# Minibinder design against a Flavobacteriaceae DinB-like protein

The target was a DinB-like domain-containing protein from Flavobacteriaceae, possibly a single domain of the full protein. Its site combined helical surfaces rich in charged side chains with loops offering backbone groups and hydrophobic patches.

Target sequence: MEYTFDICLKNRHLLERFIKSHTLEELNKIPDGFNNNIIWNIGHSIATQQLLTYGLSGLTPSVSMEFINSYKKGTKPERDVTQEEVCLMHEMLFDTLKTLQRDYKAGIFKDFKEYTLSTTGGTLSKVEHGLDFNNFHEGLHLGCIIQLSKLVKD

Starting minibinder, 69 residues in three helices: GIDLSEFFSSVSKNPEIQKKIIKDSLYNKEMRLKQYKKRLSPEEYKEYKEYMEEKMEKLRELLKKLENQ

Predicted structure:
């Protein structure tokens, strides 16, 4: 799993670049024809990793349930996020991964609930499957962010 | 961002917002520690508990300072 965690870390640095290179207004903008924005895709990447690991293992996530419920599958931006919320999310990019890696090494992820992905039809039966799928999923949302960035920078 | 006091000040100047974030973080860590006790051996849990309690103590000290303002 060392390489899987390294890929995730590199993706989190790419997400960080978008936070650092966009204004609060740009992070919040929903371009015409879209249902979400850059900052939602970043929050969604964090929330989904938590659900694929802690959630499917019957464990409390390392972020608040309020955050999870704001960014999980099926949500959309309902208001602009504040600069304070962006700063917290920036910390979460790395704190969640550091915590997850320590918890994985500690052997905490037991009793994993089998889950069939709506995206690929694949079945997750252990936390390592959730970690591997998460890298794919974060890559999809990074692609969304790249396109959104082009539209909001115009 | 390793300095907790500096971090929370950079997030918001409002001490009520800072206190809420700290309390939420403490609650989260306490709940997870209870779950981990059930899933880890006593030896594994001791090591993890020491790690987590260090993080919680720093948060409690900061919360106490904010509550005394």
């Amino acid at each position: 799993m060392e390489y899987t965690f390294d890929i995730c870390l590199k993706n989190r640095h790419l997400l960080e670049r978008f936070i650092k290179s966009h204004t609060l207004e740009e992070l919040n903008k929903i371009p015409d024809g879209f249902n979400n924005n850059i900052i939602w895709n970043i929050g969604h990447s964090i929330a989904t990793q938590q659900l694929l690991t802690y959630g499917l293992s019957g464990l409390t996530p390392s972020v608040s349930m309020e955050f999870i419920n704001s960014y999980k599958k099926g949500t959309k931006p309902e208001r602009d996020v504040t600069q304070e919320e962006v700063c917290l999310m920036h910390e979460m990019l790395f704190d969640t991964l550091k915590t997850l890696q320590r918890d994985y090494k500690a052997g905490i992820f037991k009793d994993f609930k089998e889950y069939t992905l709506s995206t690929t039809g694949g079945t997750l039966s252990k936390v390592e499957h959730g970690l591997d799928f998460n890298n794919f999923h974060e890559g999809l949302h990074l692609g969304c962010i790249i396109q959104l960035s082009k539209l909001v920078k115009d | 961002g390793i300095d907790l006091s500096e971090f929370f000040s950079s997030v918001s100047k409002n001490p009520e917002i800072q206190k809420k974030i700290i309390k939420d973080s403490l609650y989260n860590k306490e709940m997870r520690l209870k779950q981990y006790k059930k899933r880890l051996s006593p030896e594994e849990y001791k090591e993890y508990k020491e790690y987590m309690e260090e993080k919680m103590e720093k948060l409690r000290e900061l919360l106490k300072k904010l509550e005394n303002q």

All structures, gains, losses and neutral outcomes described here were computed, not measured. Each variant was built on, and compared with, the best design so far.

## I2K/M31Q

I2K/M31Q was predicted to improve binding and was carried forward. Neither binder position, 2 in the opening loop or 31 in helix 2, held a lasting contact with the target before or after. Polar side chains may have suited these spots better than hydrophobic ones, but the contacts did not explain the gain.

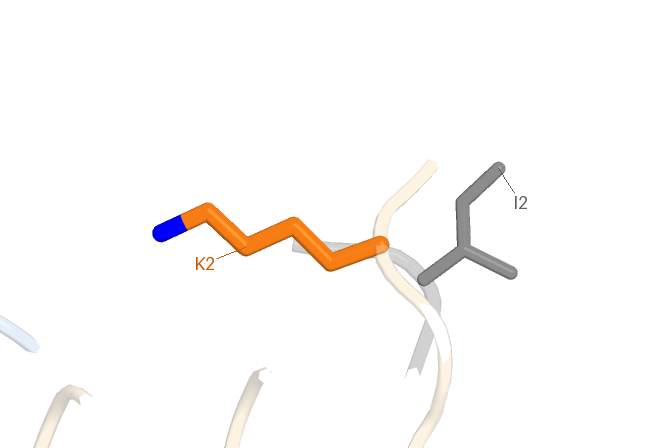
Binder I2K, with the old side chain gray and the new one orange; target residues, blue in other close-ups, were too distant to draw. Each close-up shows one of several predicted models, with close polar atoms joined by dashes; the text follows the consensus of the predictions, so the two can differ.

## F7L/I22V/R32I/R39K

F7L/I22V/R32I/R39K ranked far lower and was dropped. The variant could not be placed reliably on the target. Beforehand, binder R32 in helix 2 had lain against target T60 and S62 and formed a salt bridge with D103, which isoleucine cannot do. Binder R39 had hydrogen-bonded to the backbone of target S57, F7 had rested on target E91, and I22 had no regular partner. The lost salt bridge was one plausible cause.

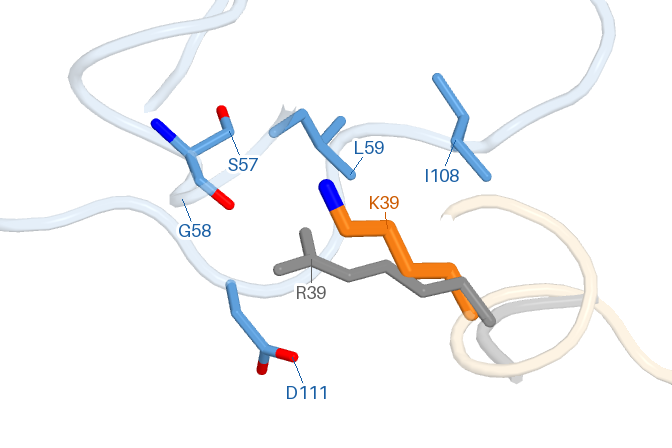
Binder R39K overlaid on the earlier pose, near target S57, L59 and I108.

## F7L/N28H/Q35N/R39K

With F7L/N28H/Q35N/R39K, the design was predicted to bind much more tightly, and all four replacements were kept. In helix 2, binder H28 retained the hydrogen bond to the backbone of target P61 and added one to V63. The shorter N35 kept its bonds to target T60 and also reached the G58 backbone.

Binder L7 still rested on target E91, now also paired with binder K2, while K39 kept only its packing against target L59. Binder Y36 moved from target D103 to L59 and the T60 backbone. Fuller hydrogen bonding along the target loop may explain the gain, though no replacement was tested alone.

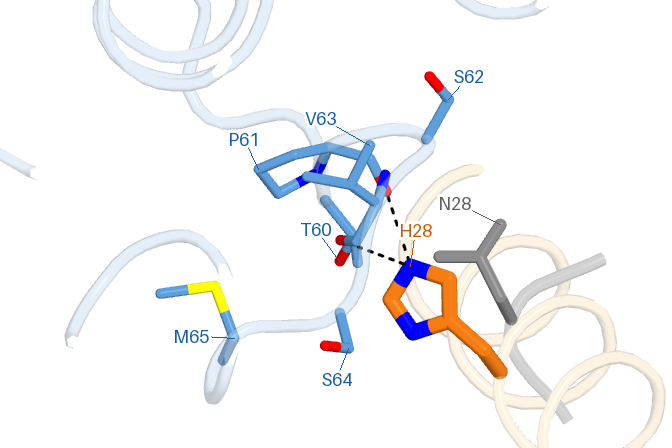
Binder N28H beside target P61, S62, V63 and S64.

## Y36I/E44D/Y48K/Y51K

Y36I/E44D/Y48K/Y51K was predicted to destabilize the complex severely and was discarded. No dependable pose emerged. Three binder tyrosines had gone at once: Y36 from target L59, T60 and I108, Y48 from target D103 and I108, and Y51 from target R102. Binder E44, which had paired with target K110, was also shortened. Losing so much aromatic surface, while putting lysines near a target arginine, probably contributed.

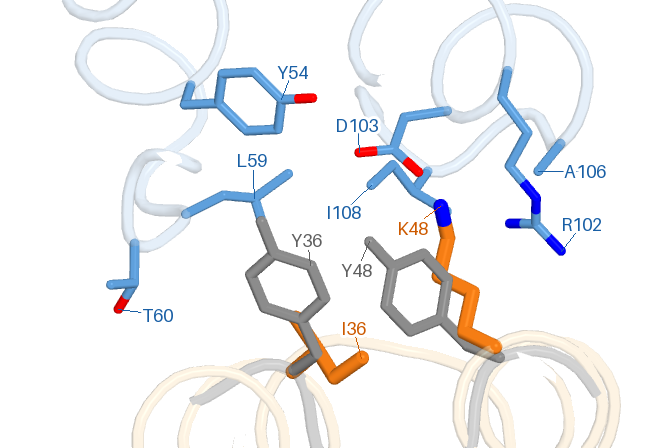
Binder Y36I/Y48K superimposed on the earlier pose, with target L59, T60, R102, D103 and I108.

## S10I/I17M/E47V

S10I/I17M/E47V ranked lower and was not kept. Binder position 10 in helix 1 only grazed target C87 and E91 with either side chain, and position 47 still had no settled contact. M17 lost the faint touch of I17 on target E84, and binder V11 also came away from that glutamate. Looser packing there may have been the cost.

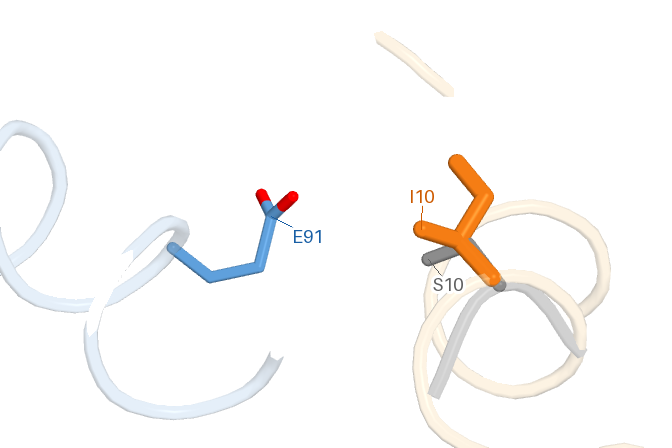
Binder S10I near target E91.

## L7H/S10W/I17R

L7H/S10W/I17R left predicted binding about unchanged, so the best design so far stood. Binder H7 added a hydrogen bond to target E91, and R17 formed a salt bridge with target E84, while the bulky W10 merely brushed target C87. However, binder K2 lost its salt bridge to E91 and binder V11 its packing on E84. Gains and losses at the same two target glutamates may have cancelled.

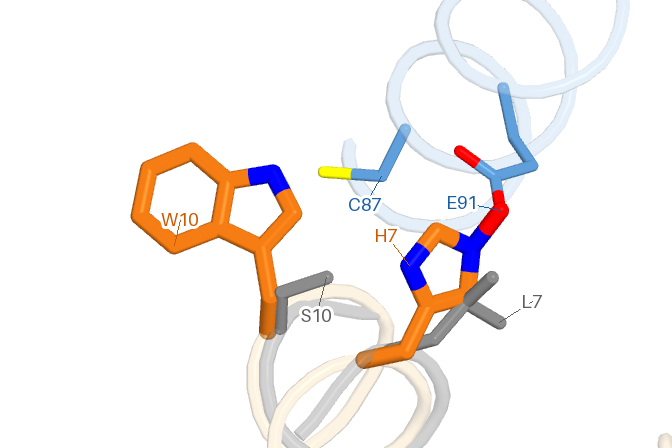
Binder L7H/S10W with target C87 and E91.

## R32I/Y36F/E47D/Y48E

R32I/Y36F/E47D/Y48E was predicted to impair binding greatly and was set aside. Its placement was uncertain, leaving only the old contacts as a guide. Binder R32 and Y48 had both engaged target D103, and Y36 had hydrogen-bonded to the backbone of target T60, whereas E47 had lacked a partner. Removing the arginine's charge and the Y36 hydroxyl together may have undone the central polar contacts.

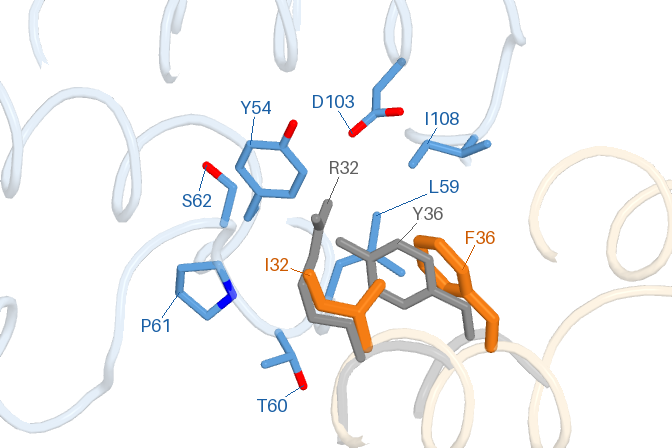
Binder R32I/Y36F laid over the earlier pose, with target L59, T60, S62 and D103.

## H28F/N35G/Y36R/E47R

H28F/N35G/Y36R/E47R ranked much lower and went no further. The modelled complex had no trustworthy arrangement. Binder H28, N35 and Y36 had all hydrogen-bonded to the target backbone between G58 and V63. Phenylalanine lacks histidine's ring nitrogens, and glycine has no side chain and tends to weaken helices, so helix 2 plausibly lost its hold on that loop.

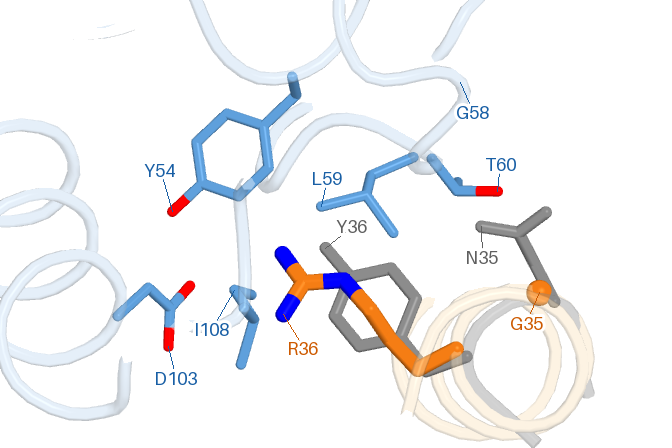
Binder N35G/Y36R on the earlier pose, near target Y54, G58, L59 and T60.

## I17K/I21T/R32I

The I17K/I21T/R32I variant was predicted to bind far more weakly and was rejected. It found no clear position on the target. Binder I17 had only skimmed target E84, but I21 had packed against target L88, a hydrophobic contact less suited to threonine. R32I again removed the charge that paired with target D103, making it a recurring suspect, though never an isolated one.

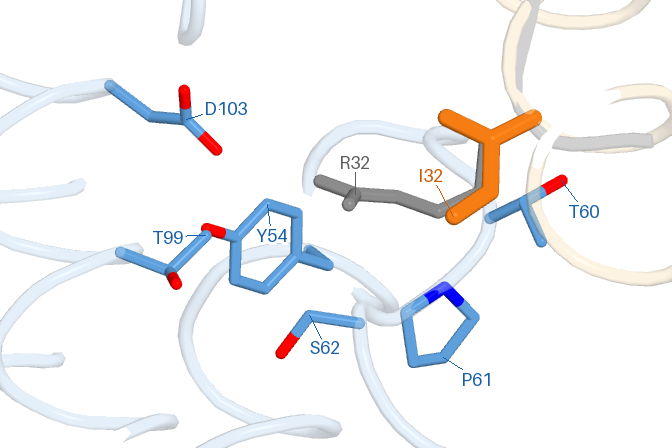
Binder R32I overlaid on the earlier pose, with target T60, P61, S62 and D103.

## K2N/R32H/Y51S

K2N/R32H/Y51S was predicted to destabilize the complex and was not adopted. The binder sat in a different pose, with H32 just reaching target I7 and N11, and S51 hydrogen-bonding to target D132. Gone were the salt bridges from binder K2 and R32 to target E91 and D103, and the packing of Y51 on target R102. The shorter side chains apparently could not hold the original placement.

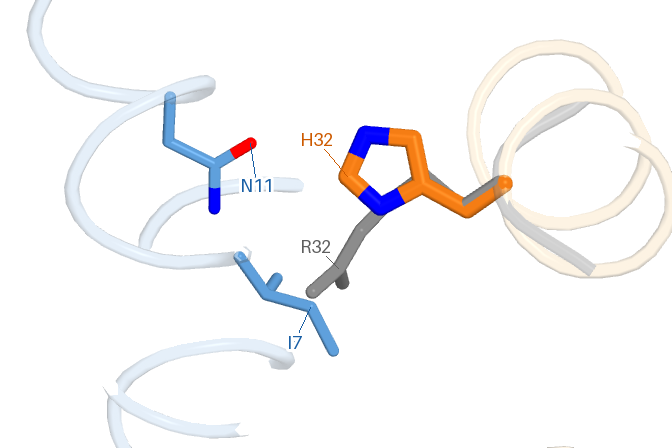
Binder R32H near target I7 and N11, with the old binder laid onto the new pose.

## D3T/S25Q/E44Q

D3T/S25Q/E44Q ranked higher and became the best design so far. In helix 3, binder position 44 traded a salt bridge with target K110 for a hydrogen bond to the G107 backbone. Unlike glutamate, glutamine can donate such a bond to a carbonyl. Binder positions 3 and 25 had no persistent contacts before or after, and Y36 lost its packing on target I108. These contacts did not clearly account for the improvement.

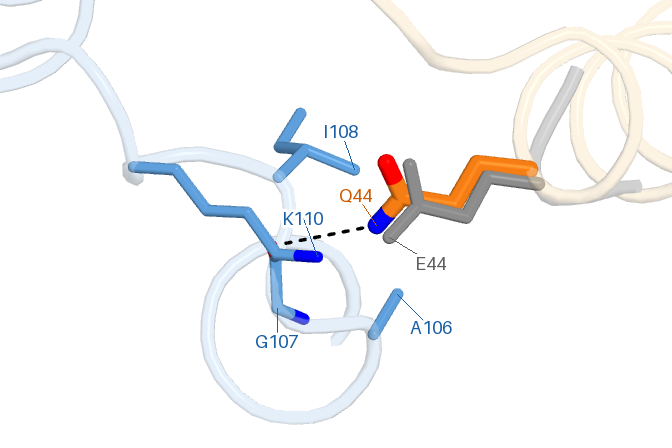
Binder E44Q beside target A106, G107, I108 and K110.

## L7Y/L40F/Q44F

For L7Y/L40F/Q44F, much weaker binding was predicted, and the variant was dropped. Binder Y7 stayed on target E91 and F40 on target I108, while F44 gave up the bond to target G107 to pack on I108 too. The pose shifted: binder K2 lost target E91, and binder V11 left target E84 and L88 for H90. The larger rings may have pushed the binder out of register.

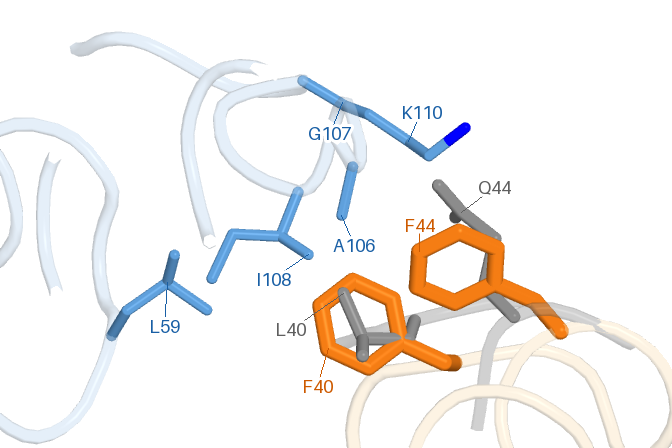
Binder L40F/Q44F around target L59, G107, I108 and K110.

## K2M/V11H/R32Y/Y51N

K2M/V11H/R32Y/Y51N was predicted to impair binding sharply and was abandoned. No pose could be assigned with confidence. Binder K2 and R32 had formed salt bridges with target E91 and D103, which neutral side chains cannot replace. Binder V11 had packed on target E84, C87 and L88, and Y51 on target R102, so the damage may have been spread across the interface.

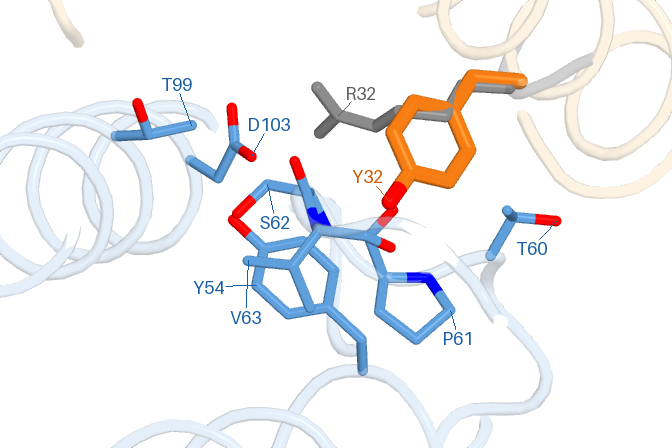
Binder R32Y superimposed on the earlier pose, among target Y54, T60, S62 and D103.

## N35Q/K39Y

N35Q/K39Y ranked far lower, and neither replacement was retained. The binder's position became uncertain. Its N35 had hydrogen-bonded to both the side chain and backbone of target T60, and K39 had lain against target G58 and L59. Added bulk may have crowded this loop, although glutamine at 35 had made similar bonds in the starting design, which pointed toward the tyrosine or the combination.

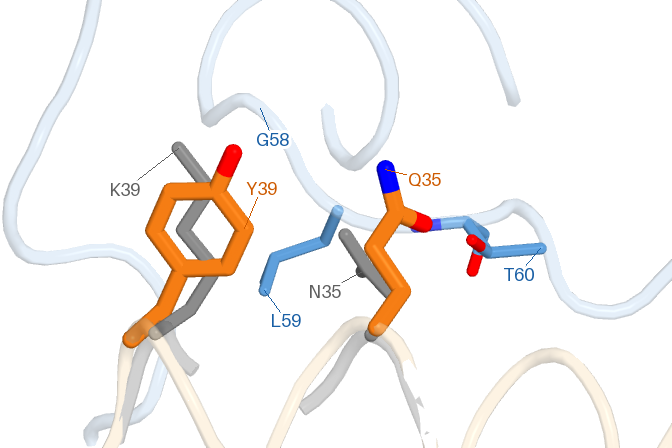
Binder N35Q/K39Y on the earlier pose, with target G58, L59 and T60.

## L7R/R32Y/Y51D

L7R/R32Y/Y51D was predicted to destabilize the complex strongly and was discarded. It yielded no reliable geometry. Binder L7 had packed on target E91 and Y51 on target R102, so the new charges looked complementary. Any such benefit may have been outweighed by lost packing and by removal of the salt bridge from binder R32 to target D103.

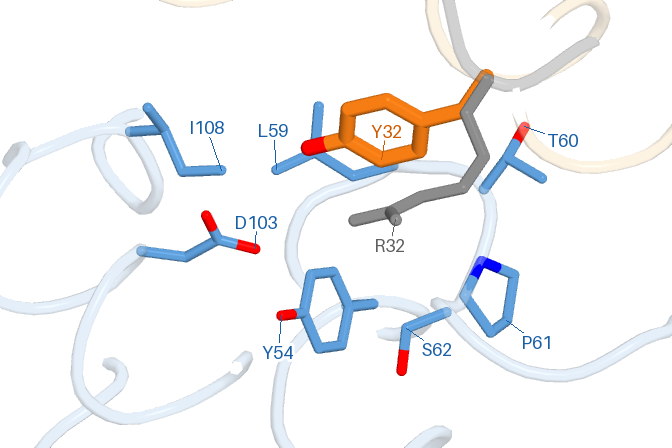
Binder R32Y laid over the earlier pose, near target T60, P61, S62 and D103.

## I17A/Y48E/K65E

I17A/Y48E/K65E was predicted to bind more tightly, and all three replacements were carried forward. Binder position 48 exchanged tyrosine's contacts with target D103 and I108 for a salt bridge with R102, despite the like charge of D103 nearby. Y48E had earlier appeared in a much lower-ranked variant, but here binder R32 and Y36 were intact.

The small A17 packed on target E84, which I17 had hardly reached, and binder E65, like K65, had no stable contact. Binder L4 gained target C87, L88 and E91, while K2 lost its salt bridge and V11 left target E84 and C87. Either the new charge pair or this repacking could have helped.

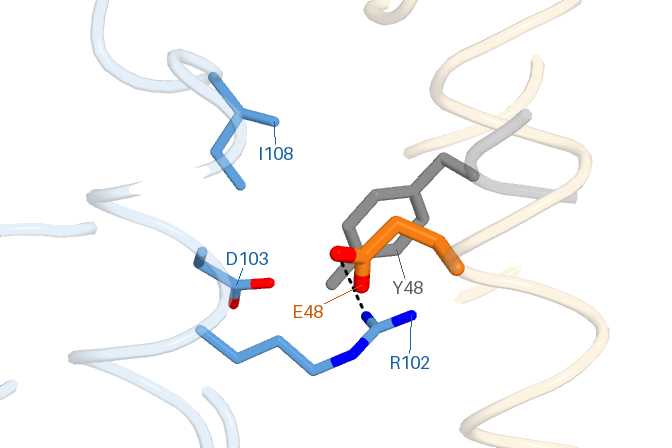
Binder Y48E with target R102, D103 and I108.

## K13Q/Q18W/R32L/E48R

K13Q/Q18W/R32L/E48R ranked much lower and was not kept. Binder L32 still packed on target T60 and S62 but lacked arginine's backbone hydrogen bonds and salt bridge. Binder R48 paired with target D103 instead, W18 covered target E84 and C87, and Q13 lost a marginal contact with target E84. The pose shifted, taking binder L7 off target H90 and E91, and F8 off target E84. Supplying a positive charge from another position apparently did not make up for these losses.

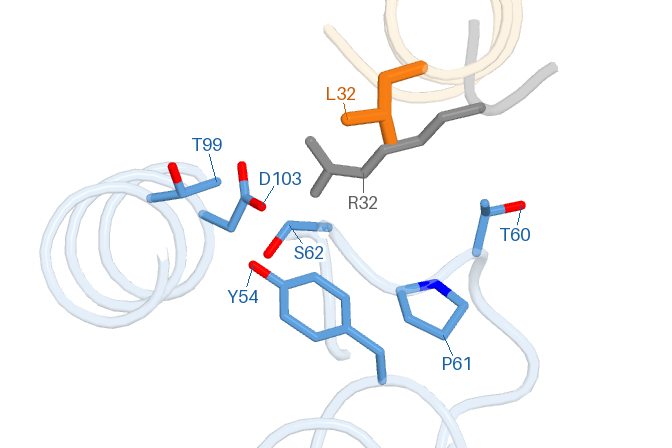
Binder R32L beside target T60, P61, S62 and D103.

## The final design and what the predictions favored

The best design overall came from the I17A/Y48E/K65E variant, which also carried I2K/M31Q, F7L/N28H/Q35N/R39K and D3T/S25Q/E44Q. It ranked far higher than the start, with a confidently predicted interface.

Final sequence: GKTLSELFSSVSKNPEAQKKIIKDQLYHKEQRLKNYKKKLSPEQYKEEKEYMEEKMEKLRELLKELENQ

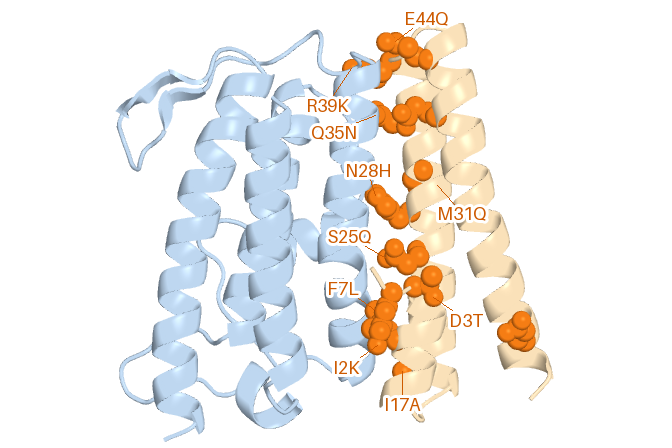
The final complex, with the target pale blue, the binder pale orange and side chains differing from the start as orange spheres.

The predictions favored hydrogen-bonding side chains on helix 2 facing the backbone of target T60 to V63: histidine at 28, arginine at 32, asparagine at 35 and tyrosine at 36. Binder R32 also paired with target D103. On one flank, the hydrophobic binder residues L4, L7, F8, A17 and I21 covered the target helix from E84 to E91. On the other, binder L40 met target I108, Q44 bonded to the backbone of target A106, and E48 and Y51 engaged target R102.

Every variant replacing binder R32, Y36 or Y51 ranked lower, although always with other replacements alongside. The predictions therefore favored keeping those three, and avoiding combinations that added aromatic bulk at binder positions 39, 40 and 44 or gained peripheral contacts at the expense of the central hydrogen bonds.